Researcher: The target is a HEPN domain-containing protein from Cytophagales: MTGNAKKSINRNSLPIAIEEAEELHNYAMQLDMKIQSILKKENHEVPIGKIITANILIGLSIEIYLKAFMLAGREKGIKFGHQLTDLYNDFPEFLKAAIEQEYASIKKDDSILLETGFLTSDSVPEPPETPPFNSVDFDSFKSSLEAISNTFVESRYFFEQVTTHKWAIIKYYFASASNIAKSLEKVLTDYRNGVFKGKVGI

The starting minibinder is: MKKRYIDSIIIRGGSKIKKIKMKNGVVVFELEDGVDSIEVEIYPEVDGKKMTYIVEVKDYEELRKIRRKIYEEKVKPLLEE

In silico complex, binder last:
């Protein structure tokens, strides 16, 4: 075949992406352990900076795993952006089904759900204006991914909240985020090992 | 300098919550089978003065009412002074 439209795809980028996502997840888990240790102490302070950092690290890990599927699929370039649900929504149904099945198989651990609000106005505050927690189905990968996408965005652009809202809010759902990352890692490994050979891929 | 106000809510054992739903503008906790209530820790702080409230609630509406009461009785007076 003389039609050498074969793209010059750097296959070394996939192992590098996997290693990066793995390291981010590992550091995020270590930080979560510190957060939970602090929160167990009597008279603790809520470790806001650590929470923001953990949200960013796990969000980046998930984003890179999602983009790694695109590298493994070899059909399209890497999609840019940080909207995790947008990245996932473009996956073929056989990958979504596998990922959702893996997520559902992971045993729920004891977890902390946290919401912290900060007054950003000089006026005497009213109670938080934002609705209470967004709808989240913790048994659903897609619903959980949307919640984590929100905490990831909120953490990256926290200063914008401080500028534009009377209340800046940080939410922390790390156990769900970690299970998302584990599910993506497992199915990505299966995908690379040919488990889905013969199916229409990314 | 204006007063610093932080309010944190911690739910330990988040595995007891199956879903958080919005139904007709009201937040609803759907709890796992066999779970009647959840323990919620509430940590308001005004200018470094920390307060701790530990409550058991059956749903988010009960939690919201308790948060409002804590705010009106304990937090707002500190902010206004």
């Amino acid at each position: 075949m003389t039609g050498n439209a074969k793209k010059s795809i750097n296959r070394n980028s996939l192992p590098i992406a996997i290693e990066e996502a793995e390291e981010l997840h590992n550091y995020a888990m270590q930080l979560d352990m510190k957060i939970q240790s602090i929160l167990k102490k009597e008279n603790h302070e809520v470790p806001i900076g650590k929470i923001i950092t953990a949200n960013i690290l796990i969000g980046l890990s998930i984003e890179i795993y999602l983009k790694a599927f695109m590298l493994a699929g070899r059909e399209k370039g890497i999609k840019f952006g940080h909207q995790l649900t947008d990245l996932y929504n473009d996956f073929p149904e056989f990958l979504k089904a596998a990922i959702e099945q893996e997520y559902a198989s992971i045993k729920k651990d004891d977890s902390i759900l946290l919401e912290t609000g900060f007054l950003t106005s000089d006026s005497v505050p009213e109670p938080p204006e934002t609705p209470p927690f967004n709808s989240v189905d913790f048994d659903s990968f897609k619903s959980s991914l949307e919640a984590i996408s929100n905490t990831f965005v909120e953490s990256r652009y926290f200063f914008e909240q401080v500028t534009t809202h009377k209340w800046a809010i940080i939410k922390y759902y790390f156990a769900s985020a970690s299970n998302i990352a584990k599910s993506l890692e497992k199915v990505l490994t299966d995908y690379r090992n040919g488990v889905f050979k013969g199916k229409v891929g990314i | 300098m204006k007063k610093r106000y932080i309010d944190s809510i911690i739910i330990r054992g988040g595995s007891k919550i199956k879903k958080i739903k919005m139904k007709n503008g009201v937040v609803v906790f759907e709890l796992e089978d066999g779970v009647d209530s959840i323990e919620v820790e509430i940590y308001p702080e005004v200018d470094g003065k920390k307060m701790t409230y530990i409550v058991e609630v059956k749903d988010y509406e009960e939690l919201r009412k308790i948060r409002r009461k804590i705010y009106e009785e304990k937090v707002k007076p500190l902010l206004e002074e």

Modeller: Every structure and binding effect here is a computed prediction, presumably a reasonable guess, and none is measured.

Researcher: True or false: Ile9Lys in the binder strengthens binding.

Modeller: False; predicted binding gets weaker. Ile9, in the binder's first strand, makes a backbone hydrogen bond with target Glu115. The mutant has no reliable predicted placement, so I can only infer that a charged, flexible side chain suits this spot poorly. The starting design remains our template.

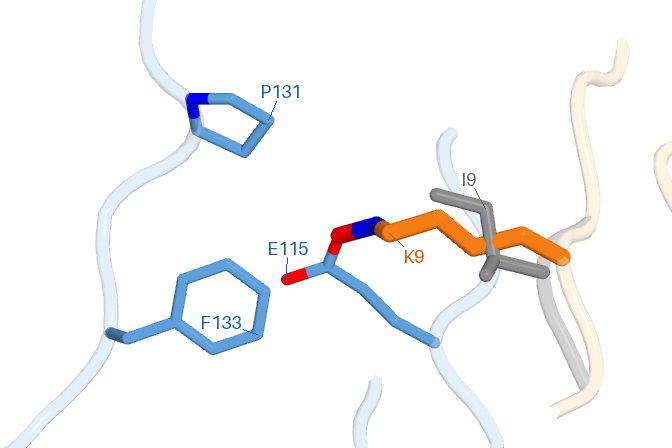
Ile9Lys, with the old side chain gray, the new one orange, and target Glu115, Pro131 and Phe133 blue. Throughout, dashed lines are the polar contacts of just the one model drawn; the description keeps to bonds found in a majority of the models.

Researcher: Do Ile17Val and Thr52Asn make the binder stick better?

Modeller: Yes, they improve predicted binding. The smaller valine at loop position 17 keeps target Leu113 but loses Phe138, while strand position 52 makes no lasting contact either way. Binder Arg68 gains a salt bridge to target Glu126, though contacts with target Leu39 and Leu119 go. Neither swap can be credited alone, and both enter the template.

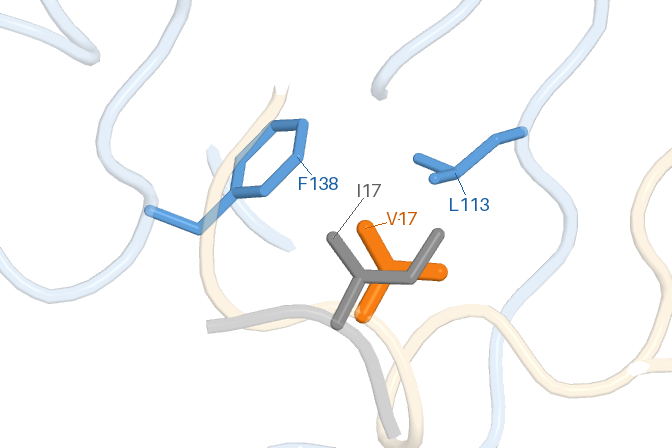
Ile17Val beside target Leu113 and Phe138.

Researcher: Is Ile10Tyr with Lys18Glu harmful or helpful?

Modeller: Very harmful, the predictions suggest. Binder Ile10 rests against target Leu114, and Lys18 pairs its backbone with target Phe138 while touching Asp139. The mutant cannot be placed with confidence. Tyrosine may be too bulky, or glutamate may repel Asp139, but the pair leaves that open. Both are dropped.

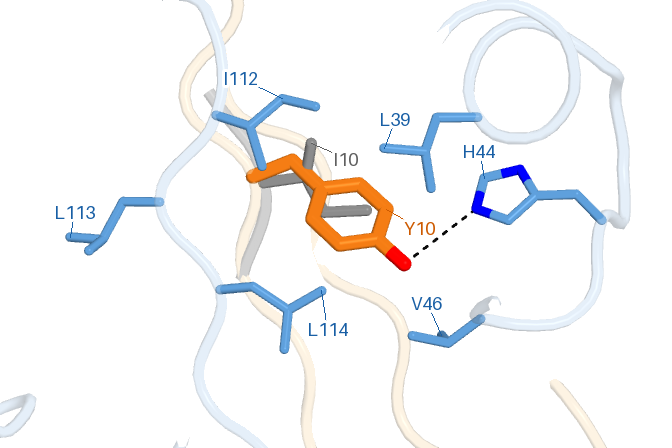
Ile10Tyr amid target Leu39, Ile112, Leu113 and Leu114.

Researcher: True or false: Met22Lys strengthens binding.

Modeller: True, modelled binding improves. In the binder's second strand, residue 22 trades contact with target Pro131 for a backbone hydrogen bond to Ser135, and binder Arg12 gains a hydrogen bond to target His44. The new bond does not use lysine's charge, so the benefit may come from how the strand settles. Lys22 joins the template.

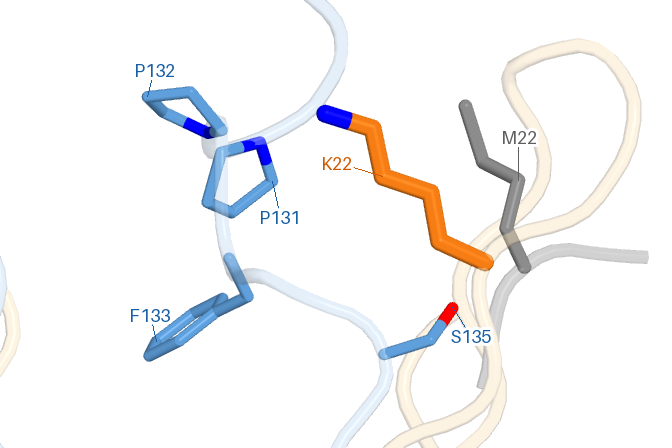
Met22Lys near target Pro131, Phe133 and Ser135.

Researcher: Would Arg12Leu with Val27Ser give a tighter hold?

Modeller: No, predicted binding worsens. Leucine at loop position 12 gives up arginine's hydrogen bonds to target His44 and the Leu39 backbone, and leans on Ile112 instead. Ser27, in the third strand, meets target Pro131 more closely than valine does. Binder Lys3 loses its backbone pairing with target Ser121, though other contacts appear. The cause is unclear, and the template stands.

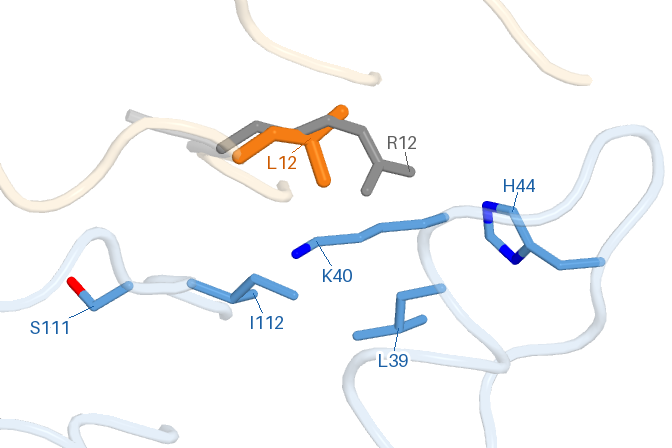
Arg12Leu near target Leu39, His44 and Ile112.

Researcher: Is Arg12Leu with Ser15Asn harmful or helpful?

Modeller: Helpful, by the predictions. Leu12 again forfeits arginine's hydrogen bonds and only grazes the target. In the same loop, Ser15's hydrogen bond to target Asp110 gives way to Asn15 lying against Asp109 and Asp110, its backbone bonded to Ser111. Binder Arg67 also bonds to the target's Pro128 backbone. Arg12 thus looks dispensable, though neither swap is tested alone. Both go into the template.

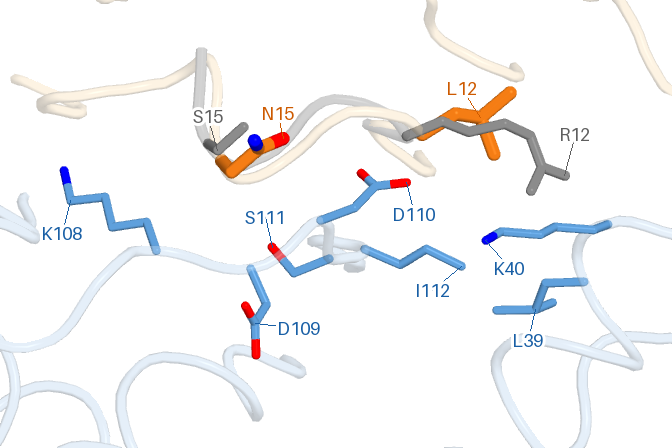
Ser15Asn and Arg12Leu by target Asp109, Asp110, Ser111 and Ile112.

Researcher: True or false: Ile20Leu strengthens binding.

Modeller: False; binding is expected to weaken. Both side chains sit against target Phe133 and Phe138, with the backbone paired to Val136. Leu20 gains a backbone bond to target Ser135 as binder Lys22 loses its own. Isoleucine branches next to the backbone, which generally suits strands and may fit these aromatic rings better. Ile20 stays.

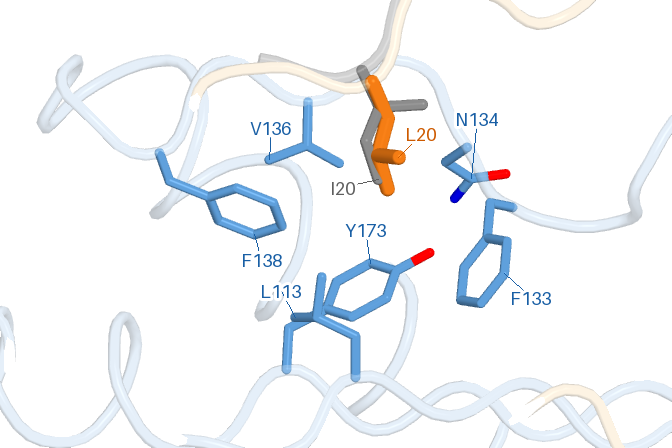
Ile20Leu with target Phe133, Val136 and Phe138.

Researcher: Do Asn15His and Lys21Met help it stick?

Modeller: No, computed binding gets worse. His15 keeps asparagine's contacts and adds a hydrogen bond to target Asp110, while strand residue 21 only brushes target Ser135 either way. Binder Arg67 loses its bond to target Pro128, but the local contacts don't explain the decline. Neither swap is kept.

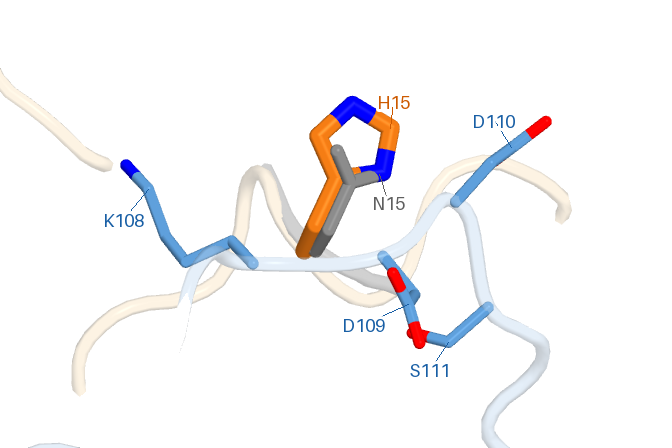
Asn15His beside target Asp109, Asp110 and Ser111.

Researcher: Is Ile9Val with Leu79Gln harmful or helpful?

Modeller: Strongly harmful, as modelled. Val9 keeps the backbone bond to target Glu115 but no longer reaches Phe133. On the binder's helix, polar Gln79 keeps target Pro125 but loses Val124. The Arg67 bond to target Pro128 also goes. Each swap removes hydrophobic contact, so either or both may be responsible. The template is unchanged.

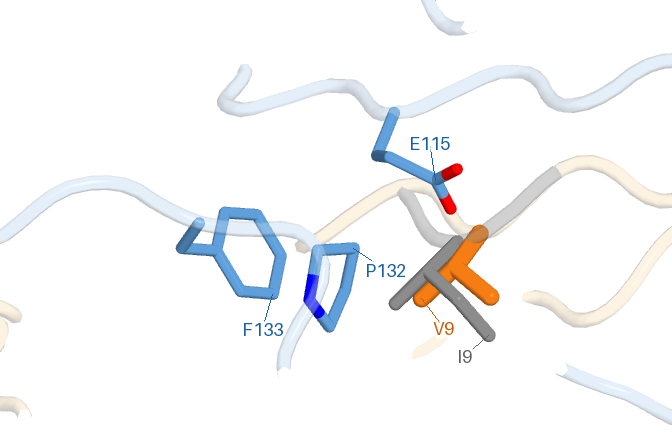
Ile9Val near target Glu115 and Phe133.

Researcher: True or false: Pro44Phe strengthens binding.

Modeller: True, predicted binding improves. Neither residue at this fourth-strand position holds a contact with the target, so the effect is probably indirect: replacing proline frees a backbone NH and may regularize the strand. Neighbouring binder Tyr43 gains contact with target Glu45 while losing a hydrogen bond to His44. Binder Ser8 also bonds to the target's Glu115 backbone, and Ile9 reaches Pro131. The template takes Phe44.

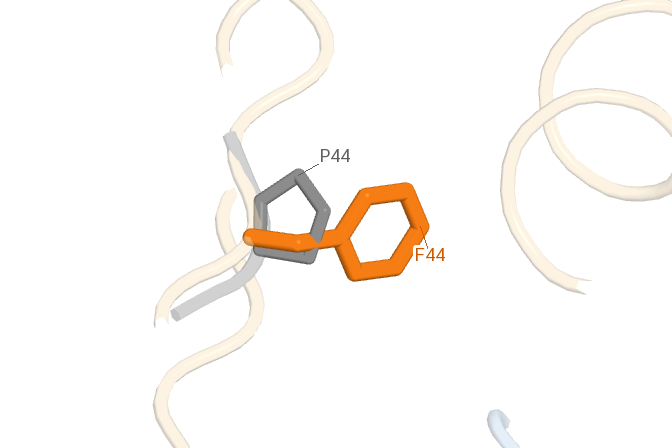
Pro44Phe, with no target residue close enough to draw.

Researcher: Does Leu79Val make the binder stick better?

Modeller: No, predicted binding stays roughly where it is. Leucine covers target Val124 and Pro125, and the shorter valine only Val124. A smaller hydrophobic residue seems tolerable at this helix end, but Leu79 stays.

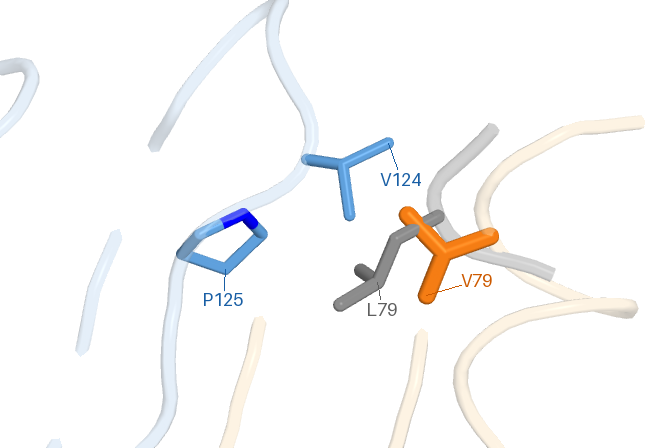
Leu79Val against target Val124 and Pro125.

Researcher: Is Lys2Ser harmful or helpful?

Modeller: Neither, the predictions suggest. Lys2, at the binder's N-terminus, lies along target Thr120, Ser121 and Asp122 and hydrogen-bonds to His165. Serine replaces all that with a hydrogen bond to Asp122, so a long side chain seems unnecessary. The template keeps lysine.

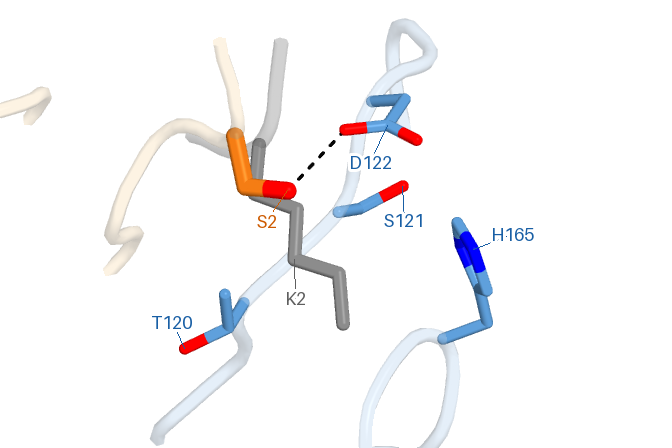
Lys2Ser near target Thr120, Ser121, Asp122 and His165.

Researcher: True or false: Lys2Pro strengthens binding.

Modeller: False; modelled binding is essentially unchanged. Proline merely skims target Thr120 to Asp122 and lacks the His165 bond. Together with serine, this suggests the position contributes little. Lys2 remains.

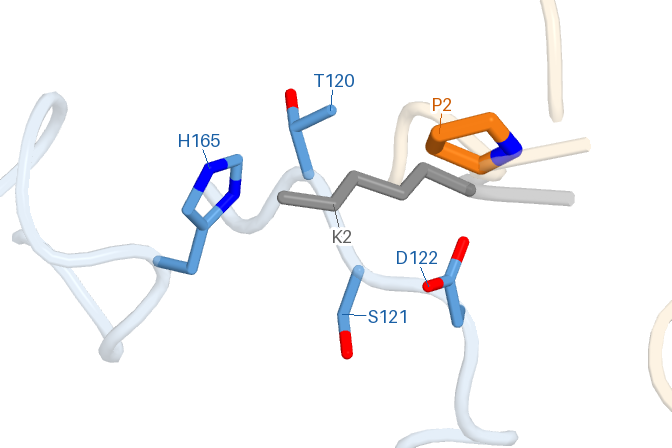
Lys2Pro near target Thr120, Ser121, Asp122 and His165.

Researcher: Would Ile9His with Tyr43His improve the grip?

Modeller: No, it makes predicted binding worse. His9 retains target Glu115, Pro131 and Phe133, and His43 retains target His44, Glu45 and Val46. Elsewhere, binder Ser8 and Lys50 lose hydrogen bonds to the target backbone, and Ile10 loses target Leu39. Polar histidine may suit the hydrophobic patch by position 9 less well, but the swaps can't be separated. Both are left out.

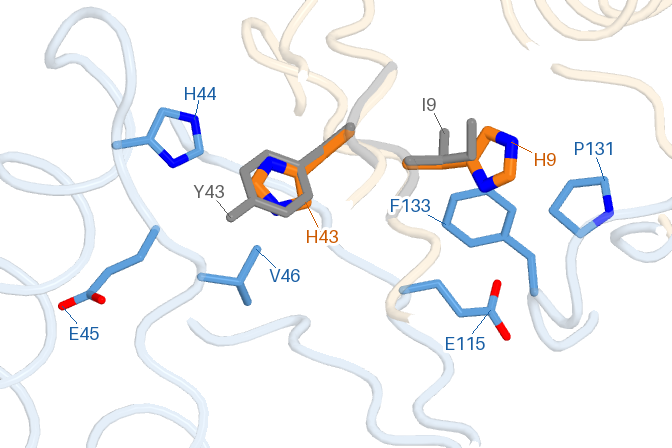
Ile9His and Tyr43His with target His44, Glu45, Val46, Glu115, Pro131 and Phe133.

Researcher: Is Arg4Leu with Val17Asn harmful or helpful?

Modeller: Predicted to be very harmful. In the first strand, Arg4 lies against target Phe118, which leucine hardly reaches. Polar Asn17 loses valine's contact with target Leu113. Binder Ile9, Ile10 and Lys18 also shed contacts, suggesting wider loosening that could stem from either swap. Neither is adopted.

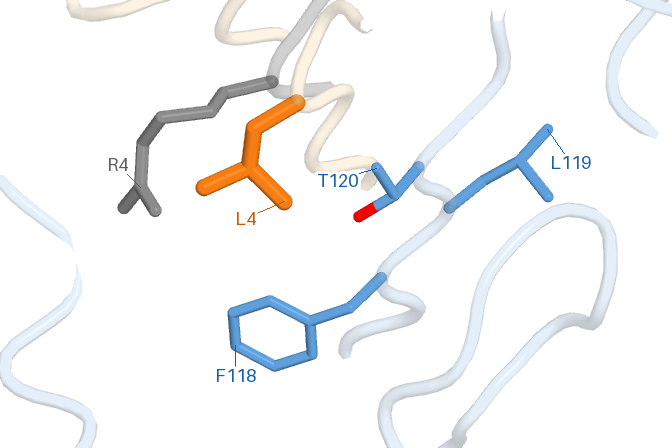
Arg4Leu beside target Phe118, Leu119 and Thr120.

Researcher: Which design comes out best?

Modeller: The template carrying Arg12Leu, Ser15Asn, Ile17Val, Met22Lys, Pro44Phe and Thr52Asn, predicted to bind far better than the start: MKKRYIDSIIILGGNKVKKIKKKNGVVVFELEDGVDSIEVEIYFEVDGKKMNYIVEVKDYEELRKIRRKIYEEKVKPLLEE

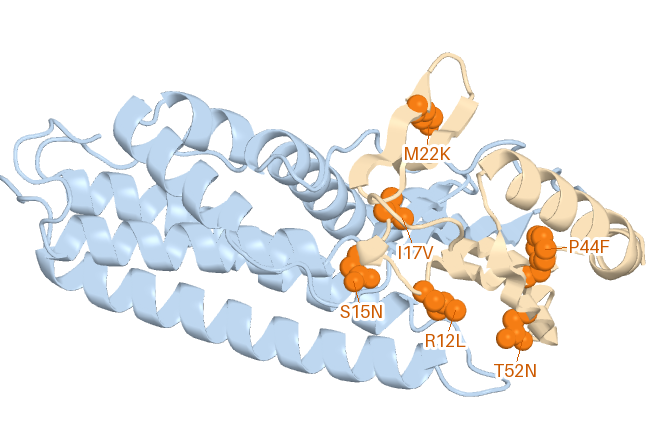
The final complex, with the target pale blue, the binder pale orange and the changed side chains as orange spheres.

Researcher: What does this target want from a binder?

Modeller: The predictions favor backbone pairing, with binder residues 3 to 11 running along target Leu113 to Ser121, and Lys18 and Ile20 pairing with target Phe138 and Val136. They favor isoleucine at 9 and 20, against target Phe133, where even the conservative Ile20Leu costs predicted binding.

On evidence from paired swaps, they also favor hydrophobic residues at 10, 17 and 79, arginine at 4, asparagine at 15 and lysine at 18. The binder's helix arginines, 64 and 68, complement target Glu126 and Glu129. Lysine does better than methionine at 22, and phenylalanine better than proline at 44, while position 2 is permissive.

The predictions argue against lysine at 9 and, less certainly, against making the hydrophobic contacts polar or putting an acid beside target Asp139.